# Fitting an antibody to a VOC domain protein

An exposed aspartate is an awkward thing to bind: covering it strips away water, so something must replace its hydrogen bonds. Our target, a VOC domain-containing protein from Alphaproteobacteria, mixes such charges with greasy side chains and exposed backbone, and an antibody Fv has to accommodate them all.

The target: MHLRLELFVDDVPRSLAFYVDVLGFAVAAEGEGDYVQLHRGAAVLSLNRREGLPDDHPVQAAPGIPLGKGIEIVLQVDDIVRLHESVRASGWPLAAPLMRRPWDCADFRLVDPDGYYLRLTD

The starting Fv: VH: EVQLVESGGGLVQPGGSLRLSCVASGLDSSNLRQSWVRQAPGKGLEWVSAIKVVNDNTYYSDSVKGRFTISRDSSMNTLYLQMDSLRVEDTAVYFCARTILIPTPGGPIPTGALNYWGQGTLVTVSS VL: QSVVTQPPSVSAAPGQKVTISCSGGSFVFRIMYVSWYQQLPGTAPKLLIYDNNKRPSGIPDRFSGSKSGTSATLDITGLQTGDEADYYCGTWDYSLNAFVFGGGTKLTVL

Folding the sequences together gives this model.
């Protein structure tokens, strides 16, 4: 069994540029409309227009209310120090700085263009 | 703001090699992707190559694949283009360009654009 | 590689308006942002429009961009003789991992 997440976003080109150029994802597949599937290693994310969701869709909320509350998207990476430095070089703001945890891991936090919360961990 | 300066252009015979450099200086700015773009005399712009900062993956136009190698040295803030097996058709002004996050009041936004450009360096390939 | 088409030339008198079109393959313009570049004679290109319709600092509002379907346009109003240049549209194609320029449009101000 493999996991895939579909993110509903306000602007697919903006989210695409973020995940590809800031986080190093690549396009894996293109679908109808603005649907795009991305991957990096085993991580698979899809992007689709939030505007295309019906108003009564279970994941939809009122305009301006961020989606995806109640989850963190945890991405495990091989070289967290290198990724942290490339994200800082990009100029994308950190939600939390790179910190070593007492439990023998390091992580840092980002918020994507739509408010999805990301934890990058080793 | 970033300033880009190319160097290393010149006259070379067909089959020869050159290495172009592009040094960035100025205010701190974001860096998502660095590119080479060329323009043959009297012709339009042609994208040549790019390197992504996030993973150092490299990409080439079909016209230069296997002959040109892009690389960068982040400690020297320098982009390189190694050009081997040069042909007369490679005669052009070579520009470096940089893709950044554009600052806005709502926060930085990623673009796919070529935000900063150098002045170019001329490469002439002739017998 | 995607083909991006622009008219080879356009012209108009000072004070008038021109529209430069840019069209390409459906994926390139369906999802991707379009940018526009101005190249004055003998100079390097500079970014004129990004994200279809946004201007960098220092670009006057008489330059405007739009995108609809598989086509993008650059509008220039209040033409000045200093606007004589070559104009290129372009986009980074994230599926092909290549930047694609249009063929360029020479603007002459008569």
């Amino acid at each position: 069994m493999h996991l895939r997440l579909e993110l509903f976003v306000d602007d697919v080109p903006r989210s695409l540029a973020f995940y590809v150029d800031v986080l190093g994802f690549a396009v894996a597949a293109e679908g109808e409309g603005d649907y795009v599937q991305l991957h990096r290693g085993a991580a698979v994310l899809s992007l689709n227009r939030r505007e295309g969701l019906p108003d009564d869709h279970p994941v939809q909320a009122a305009p301006g209310i961020p989606l995806g509350k109640g989850i963190e998207i945890v991405l495990q990476v091989d070289d967290i120090v290198r990724l942290h430095e490339s994200v800082r070089a990009s100029g994308w703001p950190l939600a939390a700085p790179l910190m070593r945890r007492p439990w023998d891991c390091a992580d840092f936090r980002l918020v994507d263009p739509d408010g999805y919360y990301l934890r990058l961990t080793d | 703001e970033v300033q880009l300066v190319e160097s290393g252009g010149g006259l070379v015979q067909p089959g020869g090699s050159l290495r172009l450099s592009c040094v960035a200086s100025g205010l701190d700015s974001s860096n998502l992707r660095q590119s080479w773009v060329r323009q043959a005399p009297g012709k339009g712009l042609e994208w040549v190559s790019a390197i992504k900062v996030v993973n150092d993956n490299t990409y080439y136009s079909d016209s230069v694949k296997g002959r040109f190698t892009i690389s960068r040295d982040s400690s020297m803030n320098t982009l390189y283009l190694q050009m081997d097996s040069l042909r007369v058709e490679d005669t052009a002004v070579y520009f470096c360009a940089r893709t950044i996050l554009i600052p806005t009041p709502g926060g930085p936004i990623p673009t796919g654009a070529l935000n900063y450009w150098g002045q170019g360096t001329l490469v002439t390939v002739s017998s | 590689q995607s083909v991006v088409t622009q008219p080879p030339s356009v012209s108009a008198a000072p004070g008038q308006k021109v529209t430069i079109s840019c069209s390409g393959g459906s994926f390139v313009f369906r999802i991707m942002y379009v940018s526009w570049y101005q190249q004055l004679p003998g100079t390097a290109p500079k970014l004129l429009i990004y994200d279809n319709n946004k201007r960098p600092s220092g670009i006057p509002d008489r330059f405007s961009g739009s995108k609809s379907g598989t086509s993008a346009t650059l509008d220039i109003t209040g033409l000045q003789t200093g606007d004589e240049a070559d104009y290129y549209c372009g986009t980074w194609d994230y599926s092909l991992n290549a930047f694609v320029f249009g063929g360029g449009t020479k603007l002459t101000v008569l």

All structures and outcomes here are computed, and none has been confirmed by experiment. Numbering is sequential along each chain. Antibody residues are marked heavy or light, and all others belong to the target.

## Round 1: heavy K52Q, light N97Q

Heavy Lys52 grazes Val20 and Asp21, while light Asn97 has no steady partner. How do these changes affect predicted binding?

It strengthens, and both are kept. Heavy Gln52 hydrogen-bonds to the Asp21 backbone, and light Gln97 brushes Val20. The new bond may help, but the changes are not tested separately.

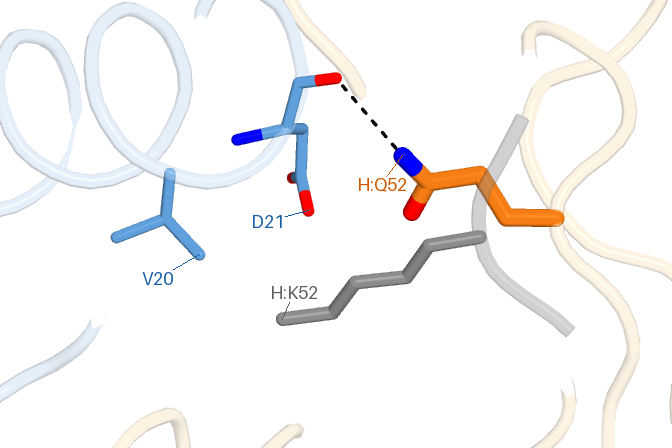
Heavy K52Q near Val20 and Asp21, with the old side chain gray, the new one orange and target residues blue. Throughout, dashed lines are the polar contacts of just the one model drawn; only those that persist from model to model count as bonds in the text.

## Round 2: heavy S30P, L32E, G107S; light V28F

Heavy Leu32 rests against Asp21, heavy Gly107 skims Trp92 and Pro93, light Val28 skims Glu30, and heavy Ser30 has no steady contact. What is the computed verdict?

No real change, so none is kept. The pose shifts and light Phe28 meets Val27 and Glu30, but heavy Glu32 and Ser107 lack partners. Gains and losses may cancel.

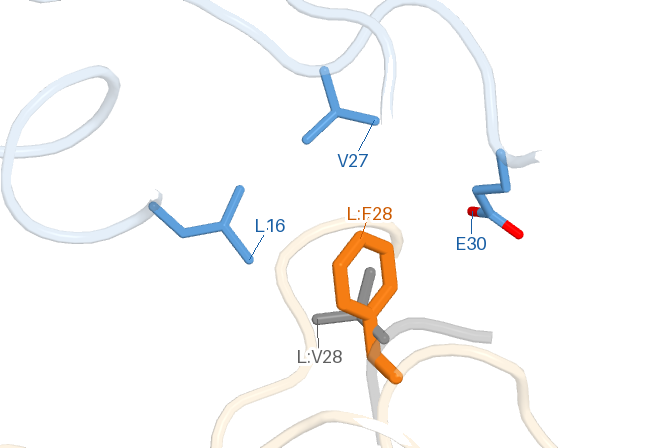
Light V28F with Leu16, Val27 and Glu30.

## Round 3: heavy Q52G, G106S, I109V; light A98R

Heavy Gln52 bonds to Asp21's backbone, heavy Gly106 grazes Trp92 and Pro93, and heavy Ile109 lies against Arg14 and Trp92. Light Ala98 is unengaged. What would you anticipate?

Essentially unchanged predicted binding, and nothing is adopted. Heavy Gly52 loses the bond and heavy Val109 retains only Arg14. In a shifted pose, heavy Ser30 and Asn31 bond to the backbone of Ser90 and Ala89, perhaps compensating.

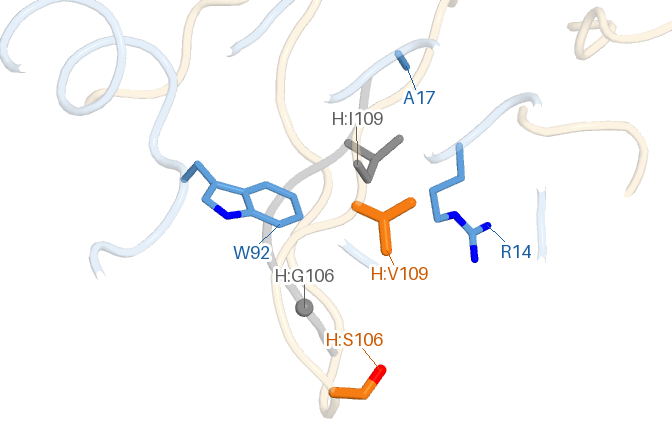
Heavy I109V and G106S with Arg14, Ala17 and Trp92.

## Round 4: heavy V54A, L101I; light Y33D, Y94E

Heavy Val54 contacts Ser86, Ala89 and Ser90, and heavy Leu101 brushes Ser90. Light Tyr33 bonds to Asp11 and covers Pro13, while light Tyr94 bonds to Asp21 and covers Leu16 and Val20. Is this variant predicted to bind worse than the best design so far?

Yes, far worse, and no reliable pose emerges. Putting acids where tyrosines faced aspartates plausibly causes repulsion.

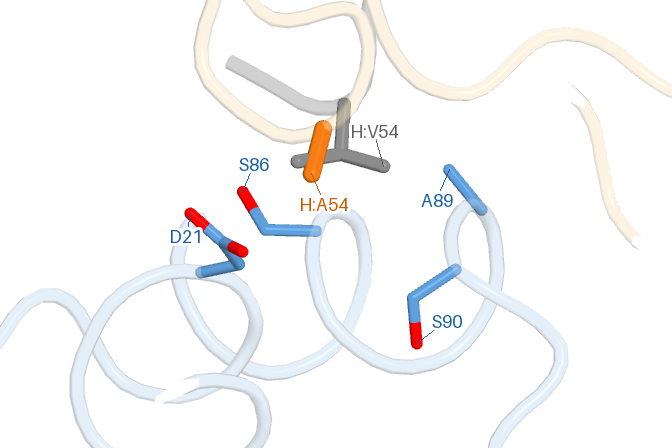
Heavy V54A overlaid on the earlier pose, with Asp21, Ser86, Ala89 and Ser90.

## Round 5: heavy T99S

Heavy Thr99, in CDR-H3, has no steady target contact. Does trimming its methyl group cost predicted affinity?

Yes, so threonine stays. Heavy Ser99 has no partner either, and contacts elsewhere are both gained and lost. They offer no clear explanation, though the methyl might support the loop.

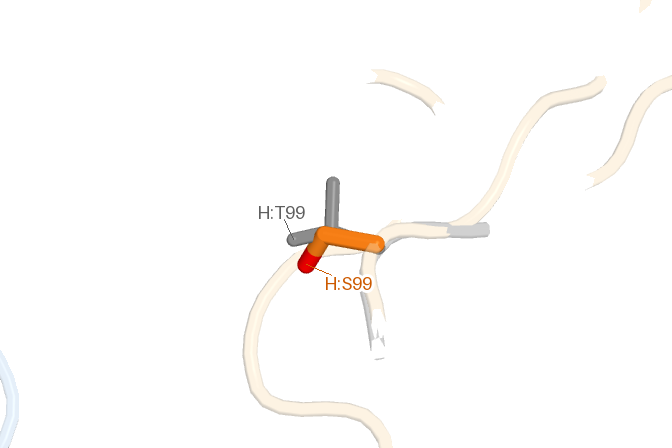
Heavy T99S, with no target residue close enough to draw.

## Round 6: heavy V54N, L101F, P108E, I109N

Heavy Val54 and Leu101 sit by Ser90, heavy Pro108 against Gly91 and Trp92, and heavy Ile109 against Arg14 and Trp92. What happens to modelled binding?

It holds about level, and the set is dropped. Heavy Asn54 bonds to Asp21 and Ser86, and heavy Phe101 settles against Ser90. Reduced Trp92 contact from heavy Glu108 and Asn109 may offset this.

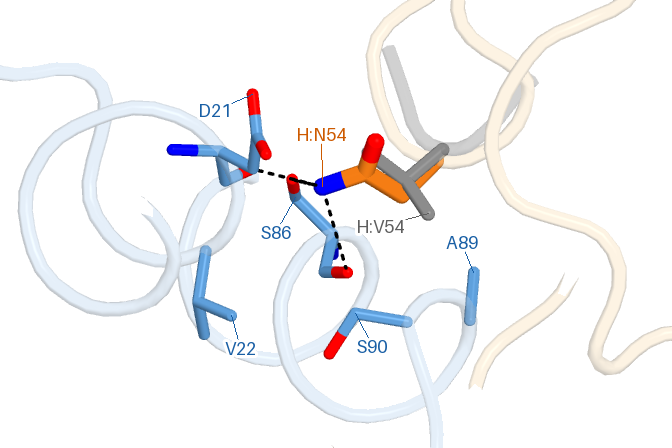
Heavy V54N with Asp21, Ser86, Ala89 and Ser90.

## Round 7: heavy V54L, G106S, I109W; light Y94N

Heavy Val54 touches Ser86, Ala89 and Ser90, heavy Gly106 and Ile109 flank Trp92, and light Tyr94 spans Leu16, Val20 and Asp21. What is the verdict?

Much weaker predicted binding. The pose moves, with heavy Leu54 reaching Leu23 and Gly24, and heavy Trp109 meeting Asp11 and Arg14. Light Asn94 touches only Val27, making the lost ring over the helix a likely contributor.

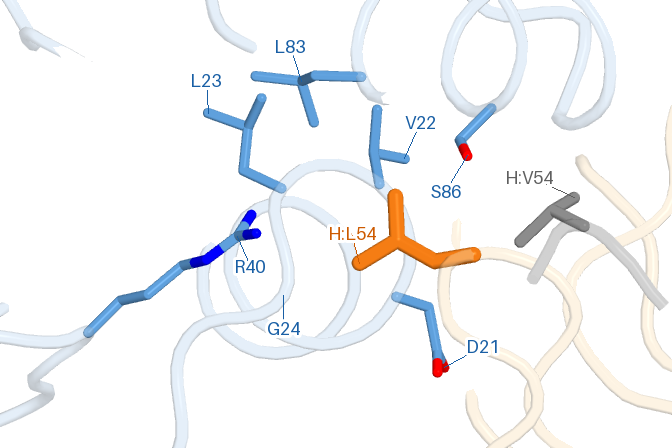
Heavy V54L with Leu23, Gly24 and Ser86.

## Round 8: heavy L101F, G106A; light F27Y, Y33L

Heavy Leu101 grazes Ser90, and heavy Gly106 grazes Trp92 and Pro93. Light Phe27 lies against Glu30 and Val36, and light Tyr33 engages Asp11 and Pro13. What would you expect?

A steep decline in computed binding. Light Tyr27 moves toward Gly31, while light Leu33 keeps Pro13 but cannot hydrogen-bond to Asp11. That lost bond is a suspect, though not isolated.

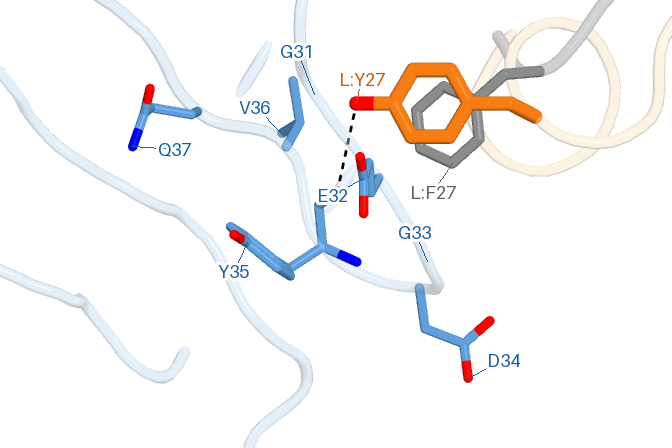
Light F27Y with Gly31, Asp34 and Val36.

## Round 9: light W92R

Light Trp92, in CDR-L3, makes no steady target contact. Is the arginine variant predicted to bind worse?

No, it is better, and becomes the best design so far. The pose shifts and light Arg92 forms a salt bridge with Asp21, replacing the one from heavy Arg33. Heavy Gln52 now bonds to Asp21's side chain. The carboxylate seems better served by this arrangement.

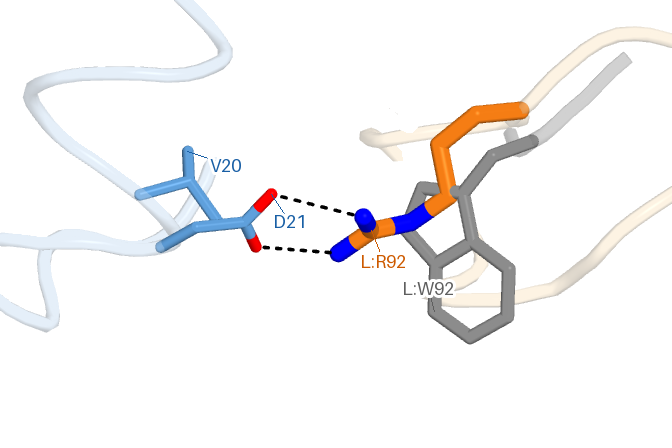
Light W92R with Val20 and Asp21.

## Round 10: heavy S30K, P108G; light Y33H, Y94A

Heavy Ser30 meets Ala89 and Ser90, and heavy Pro108 meets Pro93. Light Tyr33 contacts Asp11, Pro13 and Arg14, while light Tyr94 covers Leu16, Ala17 and Val20. Is modelled affinity lost?

Yes, and the set is discarded. Heavy Lys30 still makes backbone bonds, and light His33 keeps Asp11 and Pro13. Heavy Gly108 and light Ala94 hardly reach the target, so lost packing probably contributes.

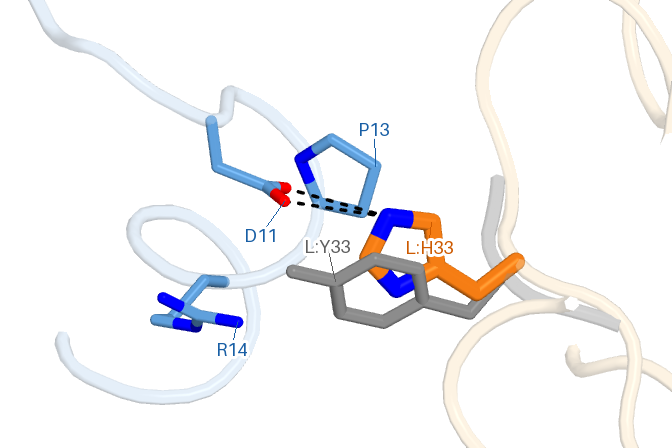
Light Y33H with Asp11, Pro13 and Arg14.

## Round 11: heavy L32F

Heavy Leu32 nestles against Asp21 and Ser90. How does a ring here affect predicted binding?

Hardly at all, so leucine stays. Heavy Phe32 contacts only Asp21. As the pose shifts, heavy Arg33 regains its salt bridge and heavy Gln52 loses its hydrogen bond, apparently an even trade.

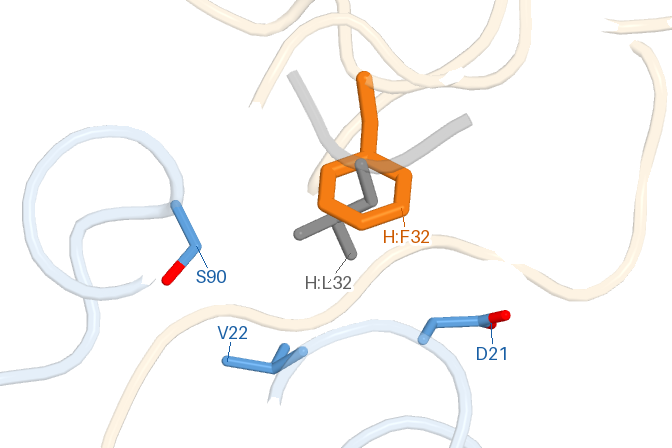
Heavy L32F with Asp21, Val22 and Ser90.

## Round 12: light Q97L

Light Gln97 just brushes Val20 and Phe25. What is the verdict on leucine?

Weaker predicted binding, so glutamine remains. Light Leu97 finds no steady partner, and heavy Pro110 loses a backbone bond to Arg14. Glutamine's longer reach may matter, but such faint contacts explain little.

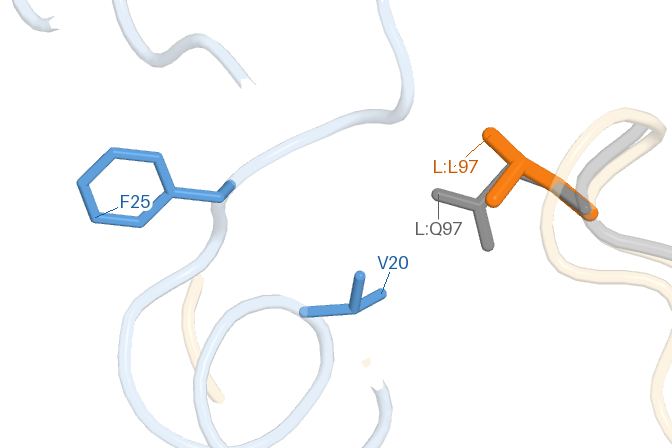
Light Q97L with Val20 and Phe25.

## Round 13: heavy S29N, L101Y; light R92K, S95D

Heavy Ser29 grazes Ala89, and heavy Leu101 spans Ser90, Gly91 and Trp92. Light Arg92 pairs with Asp21, and light Ser95 bonds to Glu30. What would you anticipate?

A large drop in predicted binding. Light Lys92 preserves the salt bridge, but heavy Tyr101 keeps only Ser90, and light Asp95 puts negative charge beside Glu30. Repulsion and lost packing are both plausible causes.

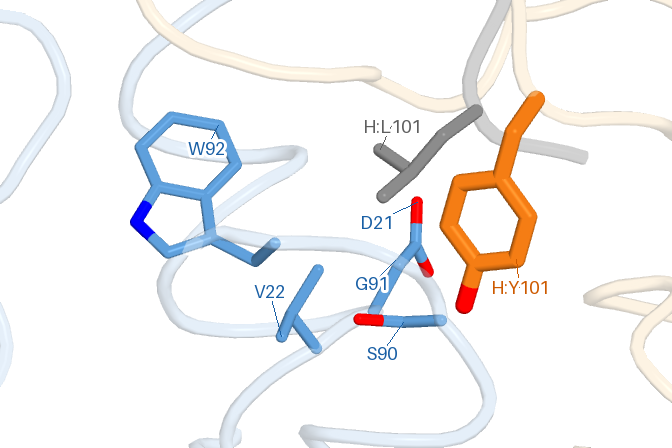
Heavy L101Y with Ser90, Gly91 and Trp92.

## Round 14: heavy S29F, I100S, P103F; light Y33H

Heavy Ser29 skims Ala89, heavy Ile100 and Pro103 have no steady partners, and light Tyr33 engages Asp11, Pro13 and Arg14. Is this variant predicted to bind worse?

No, it is better, and all four changes are kept. Heavy Phe103 lies against Gly91, and heavy Phe29 brushes Ala89, Ser90 and Gly91. Light His33 holds Asp11 and Pro13, as in round 10. Added coverage around Gly91 may help, though no change can claim sole credit.

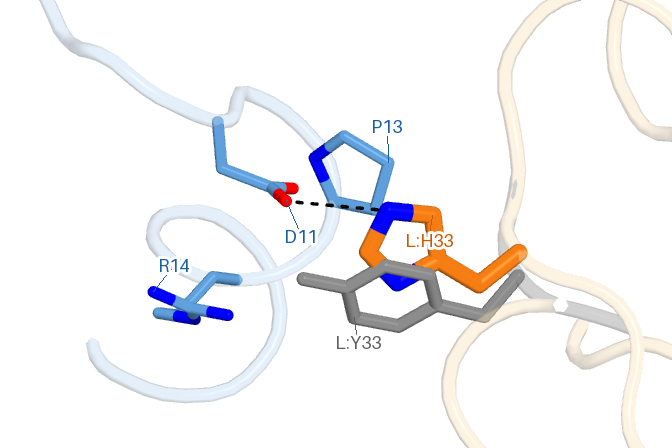
Light Y33H beside Asp11, Pro13 and Arg14.

## Round 15: heavy Q52M, F103Y, P108W, I109A

Heavy Gln52 bonds to Asp21, heavy Phe103 covers Gly91, heavy Pro108 meets Trp92 and Pro93, and heavy Ile109 grazes Arg14. Does computed affinity fall?

Yes, and none is kept. Heavy Met52 touches Val20 and Asp21 without a hydrogen bond, and the three CDR-H3 replacements make little or no contact. These losses probably add up.

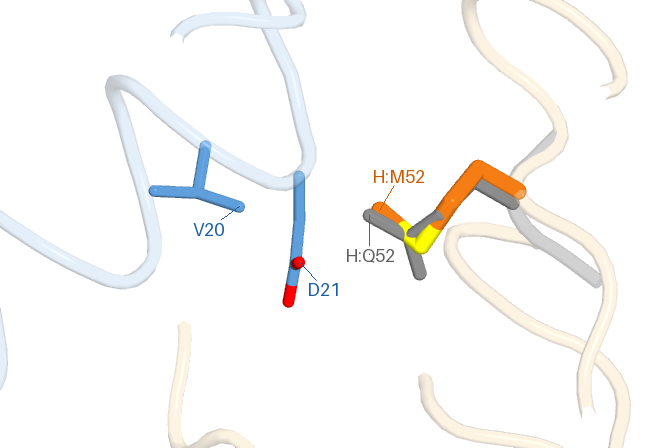
Heavy Q52M with Val20 and Asp21.

## Round 16: heavy L32I, V54T, F103E; light R92F

Heavy Leu32 touches Asp21 and Ser90, heavy Val54 spans Val22 to Gly24, and heavy Phe103 covers Gly91. Light Arg92 pairs with Asp21. What happens to predicted binding?

It falls sharply. The pose shifts, and of the new residues only heavy Thr54 holds a contact, with Ser90. Losing both the salt bridge and nearby packing likely contributes.

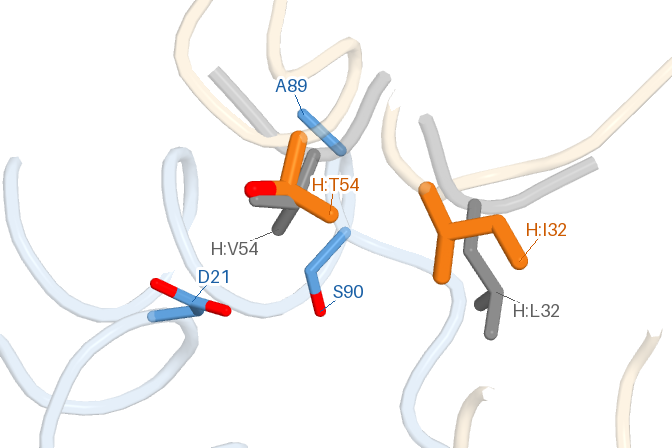
Heavy V54T and L32I with Asp21, Ala89 and Ser90, the old binder overlaid on the new pose.

## What this target wants

The best design overall comes from round 14 and carries heavy S29F, K52Q, I100S and P103F with light Y33H, W92R and N97Q. Its modelled interface is confident, and it is predicted to bind far better than the start.

Its sequence: VH: EVQLVESGGGLVQPGGSLRLSCVASGLDFSNLRQSWVRQAPGKGLEWVSAIQVVNDNTYYSDSVKGRFTISRDSSMNTLYLQMDSLRVEDTAVYFCARTSLIFTPGGPIPTGALNYWGQGTLVTVSS VL: QSVVTQPPSVSAAPGQKVTISCSGGSFVFRIMHVSWYQQLPGTAPKLLIYDNNKRPSGIPDRFSGSKSGTSATLDITGLQTGDEADYYCGTRDYSLQAFVFGGGTKLTVL

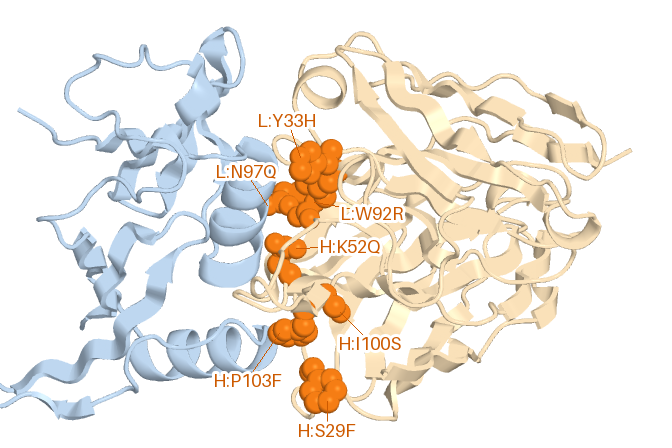
The final complex, with the target pale blue, the binder pale orange and changed side chains as orange spheres.

The predictions favor surrounding Asp21 with a salt bridge from light Arg92, the only improvement isolated to one change, and a hydrogen bond from heavy Gln52. They also favor a large ring at light 94 over Leu16, Ala17 and Val20, since every variant replacing that tyrosine fares worse. Asp11 appears to want a hydrogen-bonding ring at light 33, and Glu30 a neutral donor such as light Ser95.

Around Gly91, Trp92 and Pro93, the models favor nonpolar cover from heavy Leu101, Phe103 and Pro108, with heavy Pro110 and Val54 packing on and just beyond the helix that bears Asp21. They argue against acids facing Asp11, Asp21 or Glu30, though that evidence comes from combined changes. Heavy Thr99 and light Gln97 are also best retained: replacing either weakens predicted binding despite little or no direct contact.